Mutations in a helical minibinder against a dinitrogenase iron-molybdenum cofactor protein

The starting design was a 75-residue helical minibinder, modeled with its first two helices against a dinitrogenase iron-molybdenum cofactor protein from Planctomycetota. All structures and effects on binding were computed, and none was tested by experiment.

Target sequence: MKIAVASNDGVSISQHFGRSKCFIVFDVQNKNVENETVRSNTHTAHAKGECDGHHNHEHNHEHSHADIAAALSDCTAVLCYGMGWRAAEALRDSGTEPFVIDGQITPREAVEQYVTGHLKPASDFCRCH

Starting binder sequence: SNRAILRSRLEYFYQRYRHDPRALRRALRYFRRFARKLLAGESAEDDALLARIERAIDSGRDAEEAYRRIRRILA

The predicted pose of the binder on its target:
């Protein structure tokens, strides 16, 4: 399975899923982390899309959430410290679990605790910006 | 274990939505998709578990009955 961790620097967990610059994607087999890869979040390029014809862009944020979710659709879960309800909904539409973490932890430790069922979720799931 | 993860999520959704049958049904549709990502192709045991869960959701009764069947499957 693949588990994504939202990040801004490729080494720590992001406070805000929708504003994350990248994702640290872990490959897990038999509850062991086998590999990790950093994926760039293409939605930073979206903010610079002035040349793509702007006349019908009322839904850019909705497309951005769907585009992020599609890019992570090979993942079983996405881990973050904070996530909005729209982002969580977009992930759920593909069956990817939006997981908001309670406490401070490294990306690898969070994934290891997730796959063993020991990662603690925030009590008010998806109440972030 | 994959079973423990699924049991935890099932109980979370039930405790949160047990008084709202429409919301519980939506949560169980998500639960089905998530269970497929977690279990499909992992092992013969996980594939069999997924098939039992999907049948329980597709029974066509109500969300409460689907929850009770899945809870029994995951016991």
């Amino acid at each position: 399975m693949k588990i994504a961790v939202a990040s801004n620097d490729g080494v720590s967990i992001s406070q805000h899923f929708g504003r994350s610059k990248c994702f640290i994607v872990f490959d897990v087999q038999n509850k062991n982390v086998e590999n990790e890869t950093v994926r760039s979040n293409t939605h930073t390029a979206h903010a610079k899309g002035e040349c793509d014809g702007h006349h019908n862009h009322e839904h850019n944020h909705e497309h951005s959430h769907a585009d992020i979710a599609a890019a992570l659709s090979d993942c079983t879960a996405v881990l973050c410290y904070g996530m909005g309800w729209r982002a969580a909904e977009a992930l759920r539409d593909s069956g990817t679990e939006p997981f908001v973490i309670d406490g401070q932890i490294t990306p690898r430790e969070a994934v290891e605790q997730y796959v063993t069922g020991h990662l603690k979720p925030a009590s008010d799931f998806c109440r972030c910006h | 274990s994959n079973r423990a993860i699924l049991r935890s999520r099932l109980e979370y959704f039930y405790q949160r939505y047990r008084h709202d049958p429409r919301a519980l049904r939506r949560a169980l549709r998500y639960f089905r998709r998530f269970a497929r990502k977690l279990l499909a192709g992992e092992s013969a045991e996980d594939d069999a578990l997924l098939a039992r869960i999907e049948r329980a959701i597709d029974s066509g009764r109500d969300a409460e009955e689907a929850y009770r069947r899945i809870r029994r499957i995951l016991a």

Near the binder's N-terminus, Asn2 hydrogen-bonded to target Lys31. On helix 1, Ile5 lay against target Val115 and Gly117, and Arg9 formed a salt bridge with target Glu97. On helix 2, Tyr30 rested on target Arg92 and Gly95, Phe34 on target Thr76 and Glu97, and Leu38 on target Met1 and Thr76, while the binder's Arg33 and Lys37 hydrogen-bonded to the target backbone. Each variant was made from the working design, the best ranked up to that point. Below, residues belong to the binder unless assigned to the target.

1. Asn2Leu + Arg33Ile ranked far worse than the starting design and could not be placed reliably on the target. Asn2 had hydrogen-bonded to target Lys31, and Arg33 to the backbone of target Arg92 and Asp93. Aliphatic side chains cannot make these bonds, which may explain the decline.

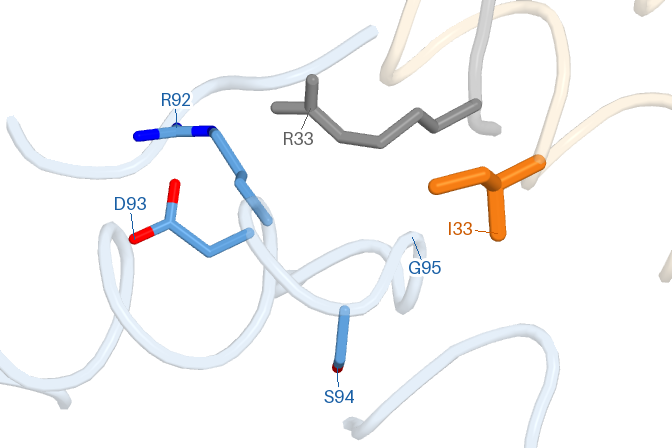
Arg33Ile near target Arg92 and Asp93, with the old side chain in gray, the new one in orange and target residues in blue. In every panel, a dashed line is a polar contact in that particular model; the text goes by what most predictions agree on, which may be fewer bonds.

2. Phe13Tyr + Gln15Arg + Phe34Tyr + Ile53Leu was expected to be a much weaker binder, and its placement was uncertain. Of the replaced residues, only Phe34 had made steady contact, with target Thr76 and Glu97. An added hydroxyl may have fitted poorly there, although indirect effects of the other mutations could not be excluded.

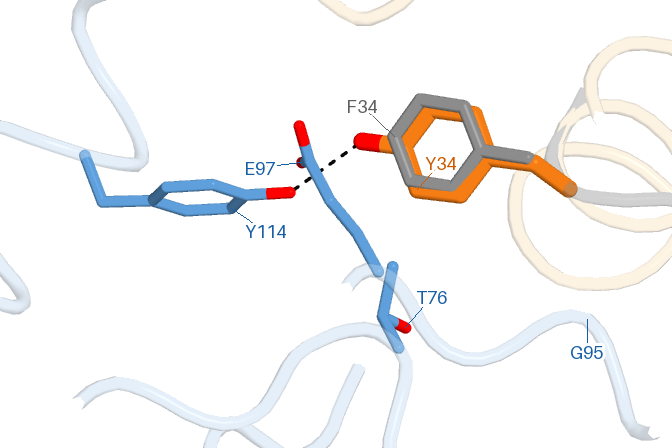
Phe34Tyr beside target Thr76, Gly95, Glu97 and Tyr114.

3. With Tyr30Glu + Phe34Tyr, the design ranked far worse and had no well-defined binding mode. Both mutations altered the aromatic face of helix 2. Glu30 removed the ring that had covered target Arg92 and Gly95, and its charge may have been unfavorable near target Asp93 and Glu97.

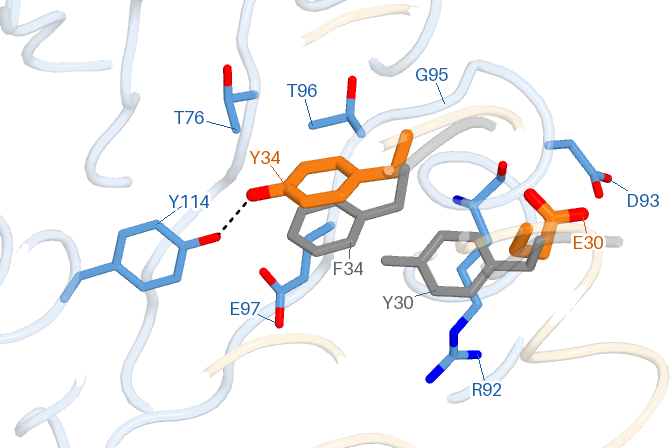
Tyr30Glu + Phe34Tyr with target Thr76, Arg92, Asp93, Gly95 and Glu97.

4. Asn2Trp + Ile5Tyr + Tyr30Asp + Lys37Tyr also ranked far worse, yielding no dependable complex. Lys37 had hydrogen-bonded to target Thr96 and to the backbone of target Ser73, Cys75 and Ser94. Tyrosine cannot donate to several oxygens at once as an ammonium group can, but the other mutations also replaced contacting residues and may have contributed.

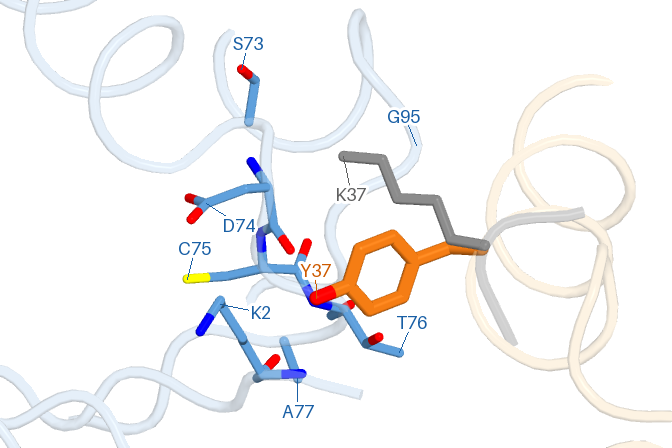
Lys37Tyr, overlaid on the working design's pose, near target Ser73, Cys75, Thr76 and Gly95.

5. Asn2Leu + Tyr12Trp ranked better and became the working design. Leu2 traded the hydrogen bond to target Lys31 for packing against target Met1. On helix 1, Tyr12 had only grazed target Phe125, whereas Trp12 lay against target Asp124 and Cys126, plausibly because the larger indole reached farther along that loop. Gly41 and Glu42 also gained backbone hydrogen bonds to target Gln29, and Glu42 bonded to the backbone of target Asn30. Neither mutation was tested alone.

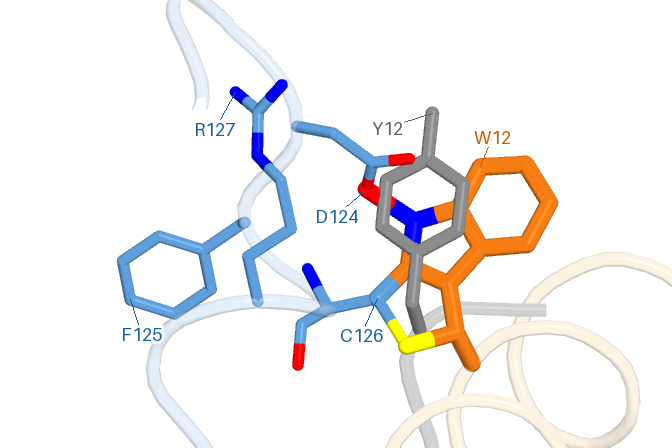
Tyr12Trp beside target Asp124, Phe125 and Cys126.

6. Ser1Ile + Leu2Gln + Arg9Lys + Arg33Asn ranked far worse than the new working design, with no reliable placement. Arg9 had paired with target Glu97, and Arg33 had reached the backbone of target Arg92. The shorter replacements may have failed to span those gaps, and polar Gln2 may have suited target Met1 less well than leucine.

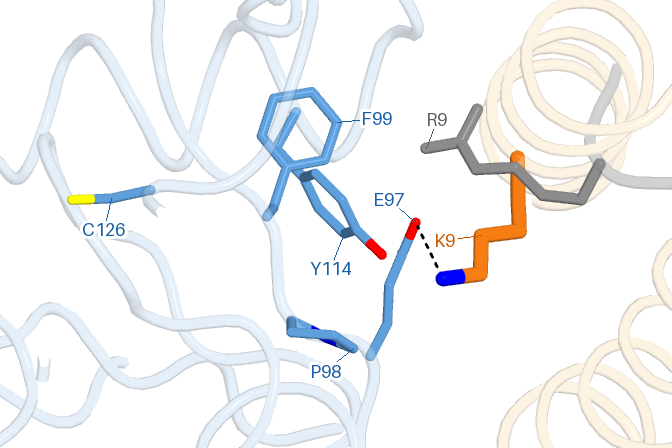
Arg9Lys near target Glu97, Pro98 and Phe99.

7. Arg9Glu + Glu11Tyr was expected to be a weaker binder. The charge reversal replaced the salt bridge to target Glu97 with one to target Arg92 and left Glu9 close to target Glu97, a likely source of repulsion. Position 11 made no steady contact before or after. New packing elsewhere on target Tyr114 and Arg92 came with the loss of contacts from Leu2, Ile5 and Trp12 to target Met1, Val115 and Cys126, respectively.

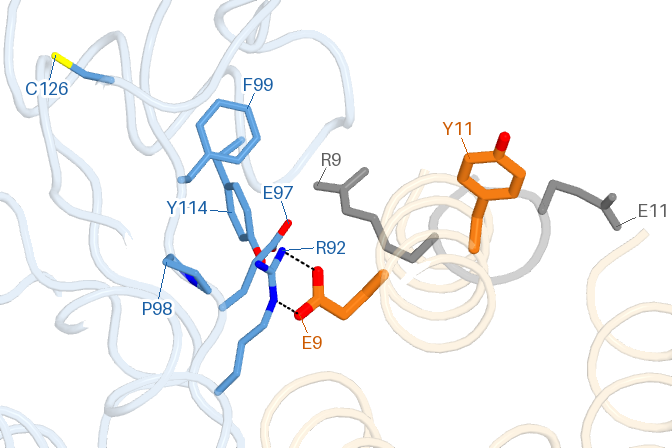
Arg9Glu + Glu11Tyr with target Arg92, Glu97 and Tyr114.

8. Leu2Lys + Ile5Arg + Arg9Phe + Phe34Tyr ranked far worse, and the binder shifted on the target. Phe9 lay across target Arg92, Gly95, Thr96 and Glu97, Tyr34 hydrogen-bonded to target Glu97, and Arg5 bonded to the backbone of target Tyr114. These gains apparently did not offset the lost Arg9 salt bridge and the reduced packing on target Met1, which Lys2 only brushed and Leu38 no longer covered.

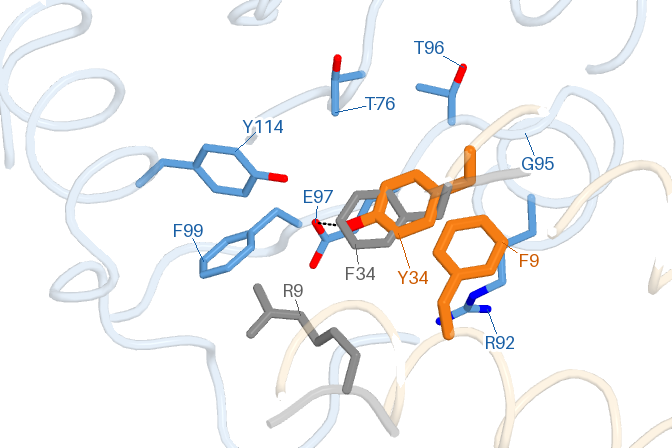
Arg9Phe + Phe34Tyr with target Thr76, Arg92, Gly95, Thr96 and Glu97.

9. For Ile5Val + Arg9Asp, the prediction was a much weaker binder with no settled position. Valine offered less hydrophobic surface where Ile5 had met target Val115 and Gly117. Aspartate put a short, acidic side chain in place of the partner of target Glu97, probably turning attraction into repulsion.

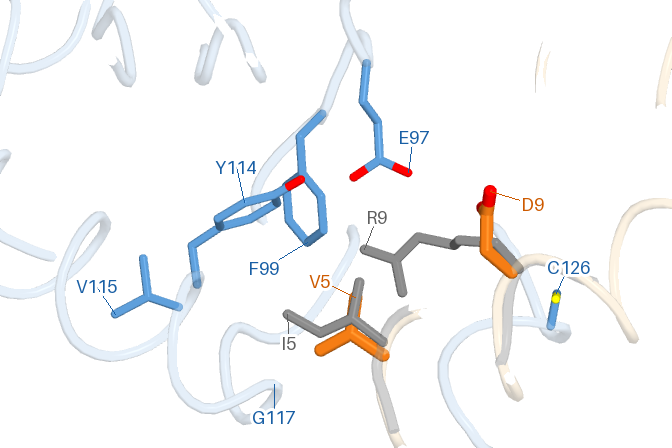
Ile5Val + Arg9Asp, overlaid on the working design's pose, near target Glu97, Val115 and Gly117.

10. Ile5Asn + Arg9Phe + Ala23Thr + Phe34Tyr ranked far worse, in a shifted pose. Phe9 packed as in variant 8, Tyr34 hydrogen-bonded to target Glu97 and Tyr114, Asn5 touched target Tyr114, and Thr23 made no steady contact. Arg16 gained a salt bridge to target Glu89, but Leu2 left target Met1 and Tyr30 left target Arg92. Again, the new contacts seemed a poor exchange for those of Ile5 and Arg9.

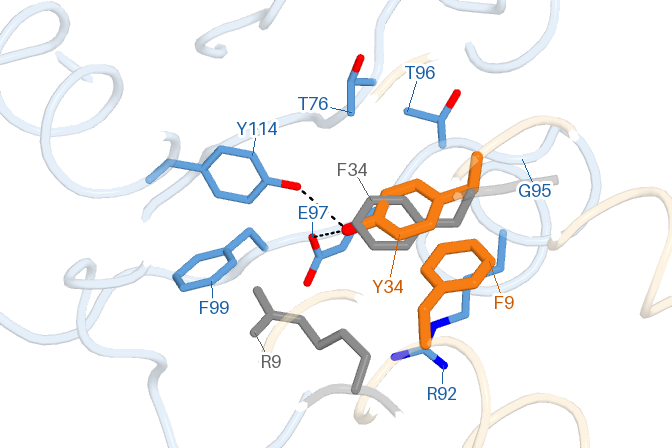
Arg9Phe + Phe34Tyr with target Arg92, Gly95, Glu97 and Tyr114.

11. Leu2Ile + Ile5Thr + Arg33Ala + Glu42Ile was expected to bind much more weakly and gave no trustworthy complex. Glu42, in the loop after helix 2, had hydrogen-bonded to the backbone of target Met1 and Asn30, and Arg33 to that of target Arg92. Their nonpolar replacements could not supply these bonds, while Thr5 brought a hydroxyl to a hydrophobic contact. Any of these changes could have contributed.

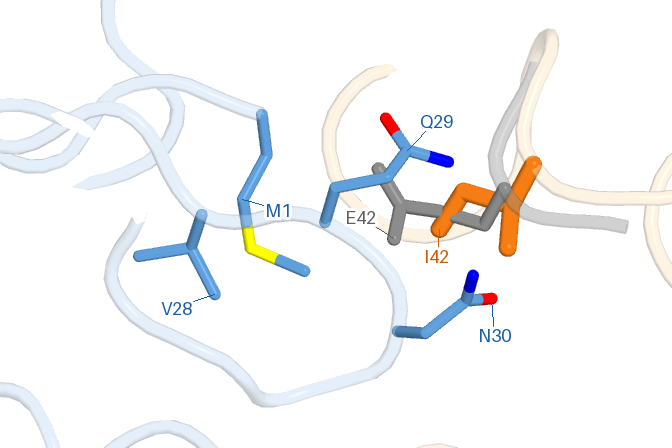
Glu42Ile, overlaid on the working design's pose, near target Met1, Gln29 and Asn30.

12. Arg9Phe + Phe13Tyr + Leu24Phe + Phe34Tyr ranked far worse, with its orientation unresolved. Phe13 and Leu24 had made no steady contact, whereas Arg9 and Phe34 had both engaged target Glu97. As in variants 8 and 10, disturbing that pair was a plausible cause.

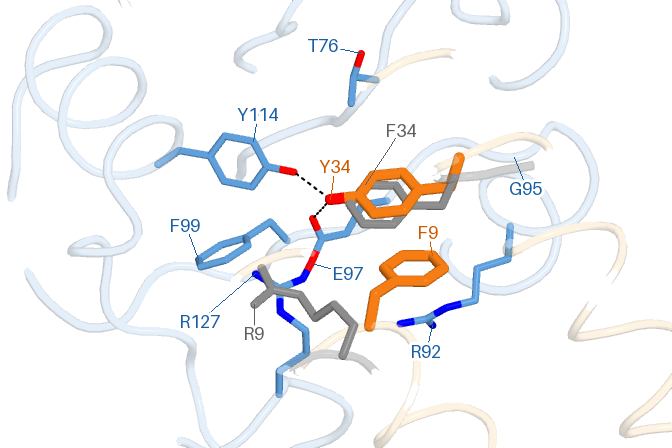
Arg9Phe + Phe34Tyr near target Thr76, Glu97 and Phe99.

13. Leu2Asn + Ala4Pro + Ser8Arg + Phe13Tyr was expected to be a stronger binder and was carried forward as the working design. The pose shifted, and helix 1 positions that had lacked steady contacts joined the interface. Arg8 lay against target Phe99, Tyr114, Gly117 and Pro121 and hydrogen-bonded to the backbone of target Tyr114, a role suited to a long side chain with a polar tip. Tyr13 packed against target Arg92 and hydrogen-bonded to it, while Asn2 and Pro4 made only glancing contact. Arg9 added a bond to the backbone of target Pro98, and Trp12 now rested on target Pro121, Ser123 and Phe125. The contacts suggested Arg8 and Tyr13 as contributors, but neither was isolated.

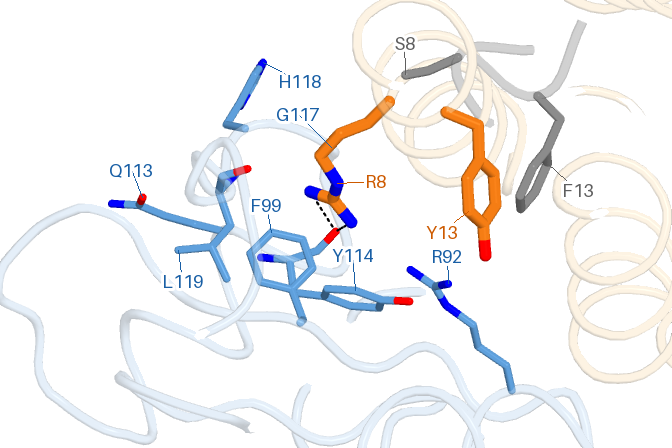
Ser8Arg + Phe13Tyr with target Arg92, Phe99, Tyr114 and Gly117.

14. Ile5Arg + Arg8Ser + Trp12Tyr + Phe34Tyr ranked far worse than this working design and could not be positioned with confidence. Positions 8 and 12 returned to their smaller starting residues, probably giving up packing around target Pro121. Arg5 also brought a charge to where isoleucine had met target Tyr114 and Val115.

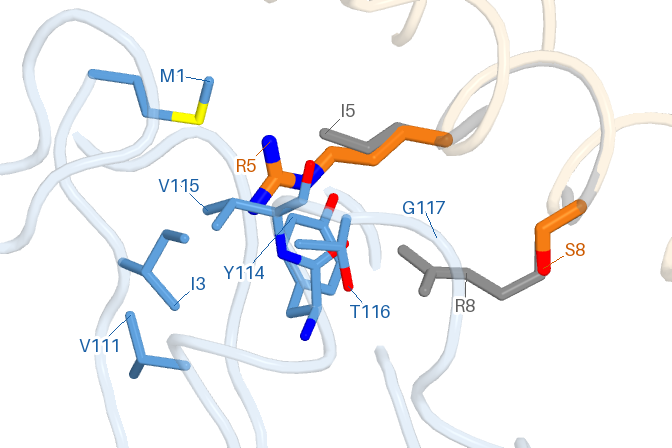
Ile5Arg + Arg8Ser, overlaid on the working design's pose, near target Tyr114, Val115 and Gly117.

15. With Arg8Asn + Arg9Lys + Tyr13Met + Tyr30Asn, much weaker binding was predicted, and no clear arrangement emerged. Asn8 lacked arginine's reach, and both tyrosines that had contacted target Arg92 were gone. Lys9 kept a positive charge but may have been less able to engage target Glu97 and the backbone of target Pro98 together.

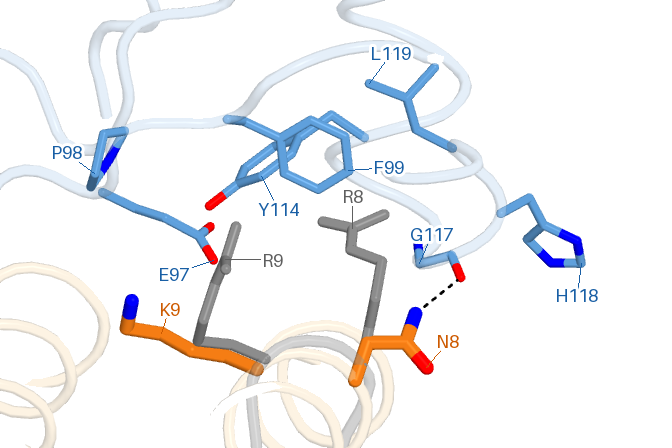
Arg8Asn + Arg9Lys with target Glu97, Pro98, Phe99 and Tyr114.

16. Ile5Val + Arg8Gly + Tyr30Gln + Leu38Phe ranked far worse, without a reliable fit to the target. Glycine removed the side chain that had lain against target Phe99 and Tyr114, and it may also have loosened helix 1. The other mutations reshaped residues that had touched target Val115, Arg92 and Met1, so no single cause could be assigned.

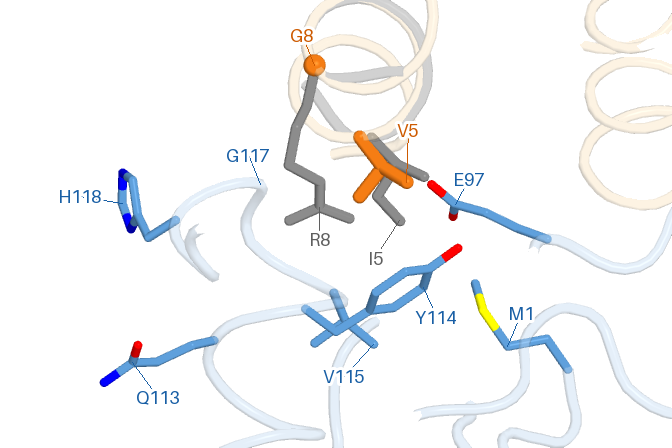
Ile5Val + Arg8Gly, overlaid on the working design's pose, near target Tyr114, Val115 and Gly117.

17. Trp12Phe + Tyr13Trp + Arg16Leu + Leu38Val was expected to be a far weaker binder, and its pose was uncertain. Trp12 had hydrogen-bonded to the backbone of target Ala122, Tyr13 had bonded to target Arg92, and Arg16 had formed a salt bridge with target Asp124. The indole NH, hydroxyl and charge at those positions were all removed, suggesting that hydrophobic bulk alone was insufficient, though the shorter Val38 may also have mattered.

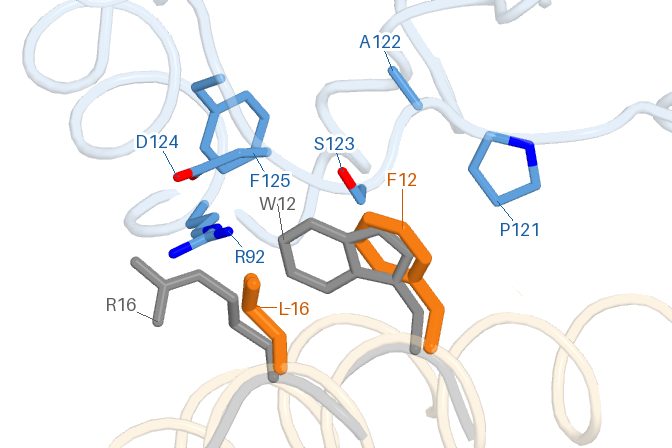
Trp12Phe + Arg16Leu, overlaid on the working design's pose, near target Pro121, Ala122, Asp124 and Phe125.

18. Ser1Glu + Arg8Lys ranked far worse and produced no convincing complex. Ser1 had bonded to target Lys31 through its backbone, which glutamate could in principle retain. Lys8 preserved the charge but lacked the flat guanidinium group, so shape and hydrogen bonding may have mattered at this site. An effect of Glu1 could not be ruled out.

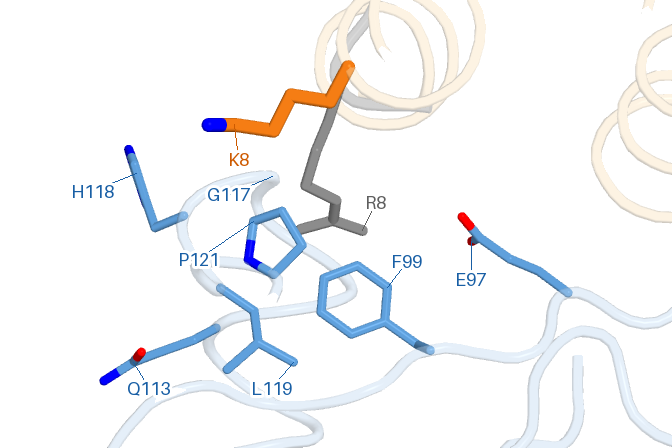
Arg8Lys near target Phe99, Gly117 and Pro121.

Variant 13 was the best design overall and ranked far better than the start. It differed from the starting design by Ala4Pro + Ser8Arg + Tyr12Trp + Phe13Tyr, position 2 having returned to asparagine.

Final binder sequence: SNRPILRRRLEWYYQRYRHDPRALRRALRYFRRFARKLLAGESAEDDALLARIERAIDSGRDAEEAYRRIRRILA

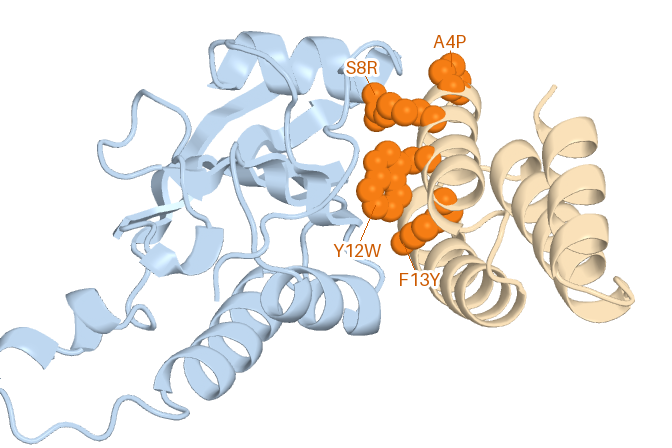
The final complex, with the target in pale blue, the binder in pale orange and the side chains that differ from the start as orange spheres.

The predictions favored a binder whose first helix combined packing with hydrogen bonds to the target backbone. The preferred residues were isoleucine at position 5 against target Tyr114 and Val115, arginine at 8 among target Phe99, Tyr114 and Pro121, and arginine at 9 for target Glu97 and Pro98. Farther along, the best model had tryptophan at 12 on the target loop from Pro121 to Phe125, tyrosine at 13 on target Arg92, and arginine at 16 opposite target Asp124. On helix 2, it retained aromatic Tyr30 and Phe34 over target Arg92 and Glu97, Arg33 paired with target Asp93, Lys37 among the backbone oxygens of target Ser73, Cys75 and Ser94, and Leu38 against target Met1.

The predictions disfavored acidic or aromatic residues at position 9, lysine in place of Arg8 or Arg9, smaller or polar residues at 5, loss of the ring at 30, shorter side chains at 33, and tyrosine at 34. Every variant combined mutations, so these preferences remained inferences from groups of changes.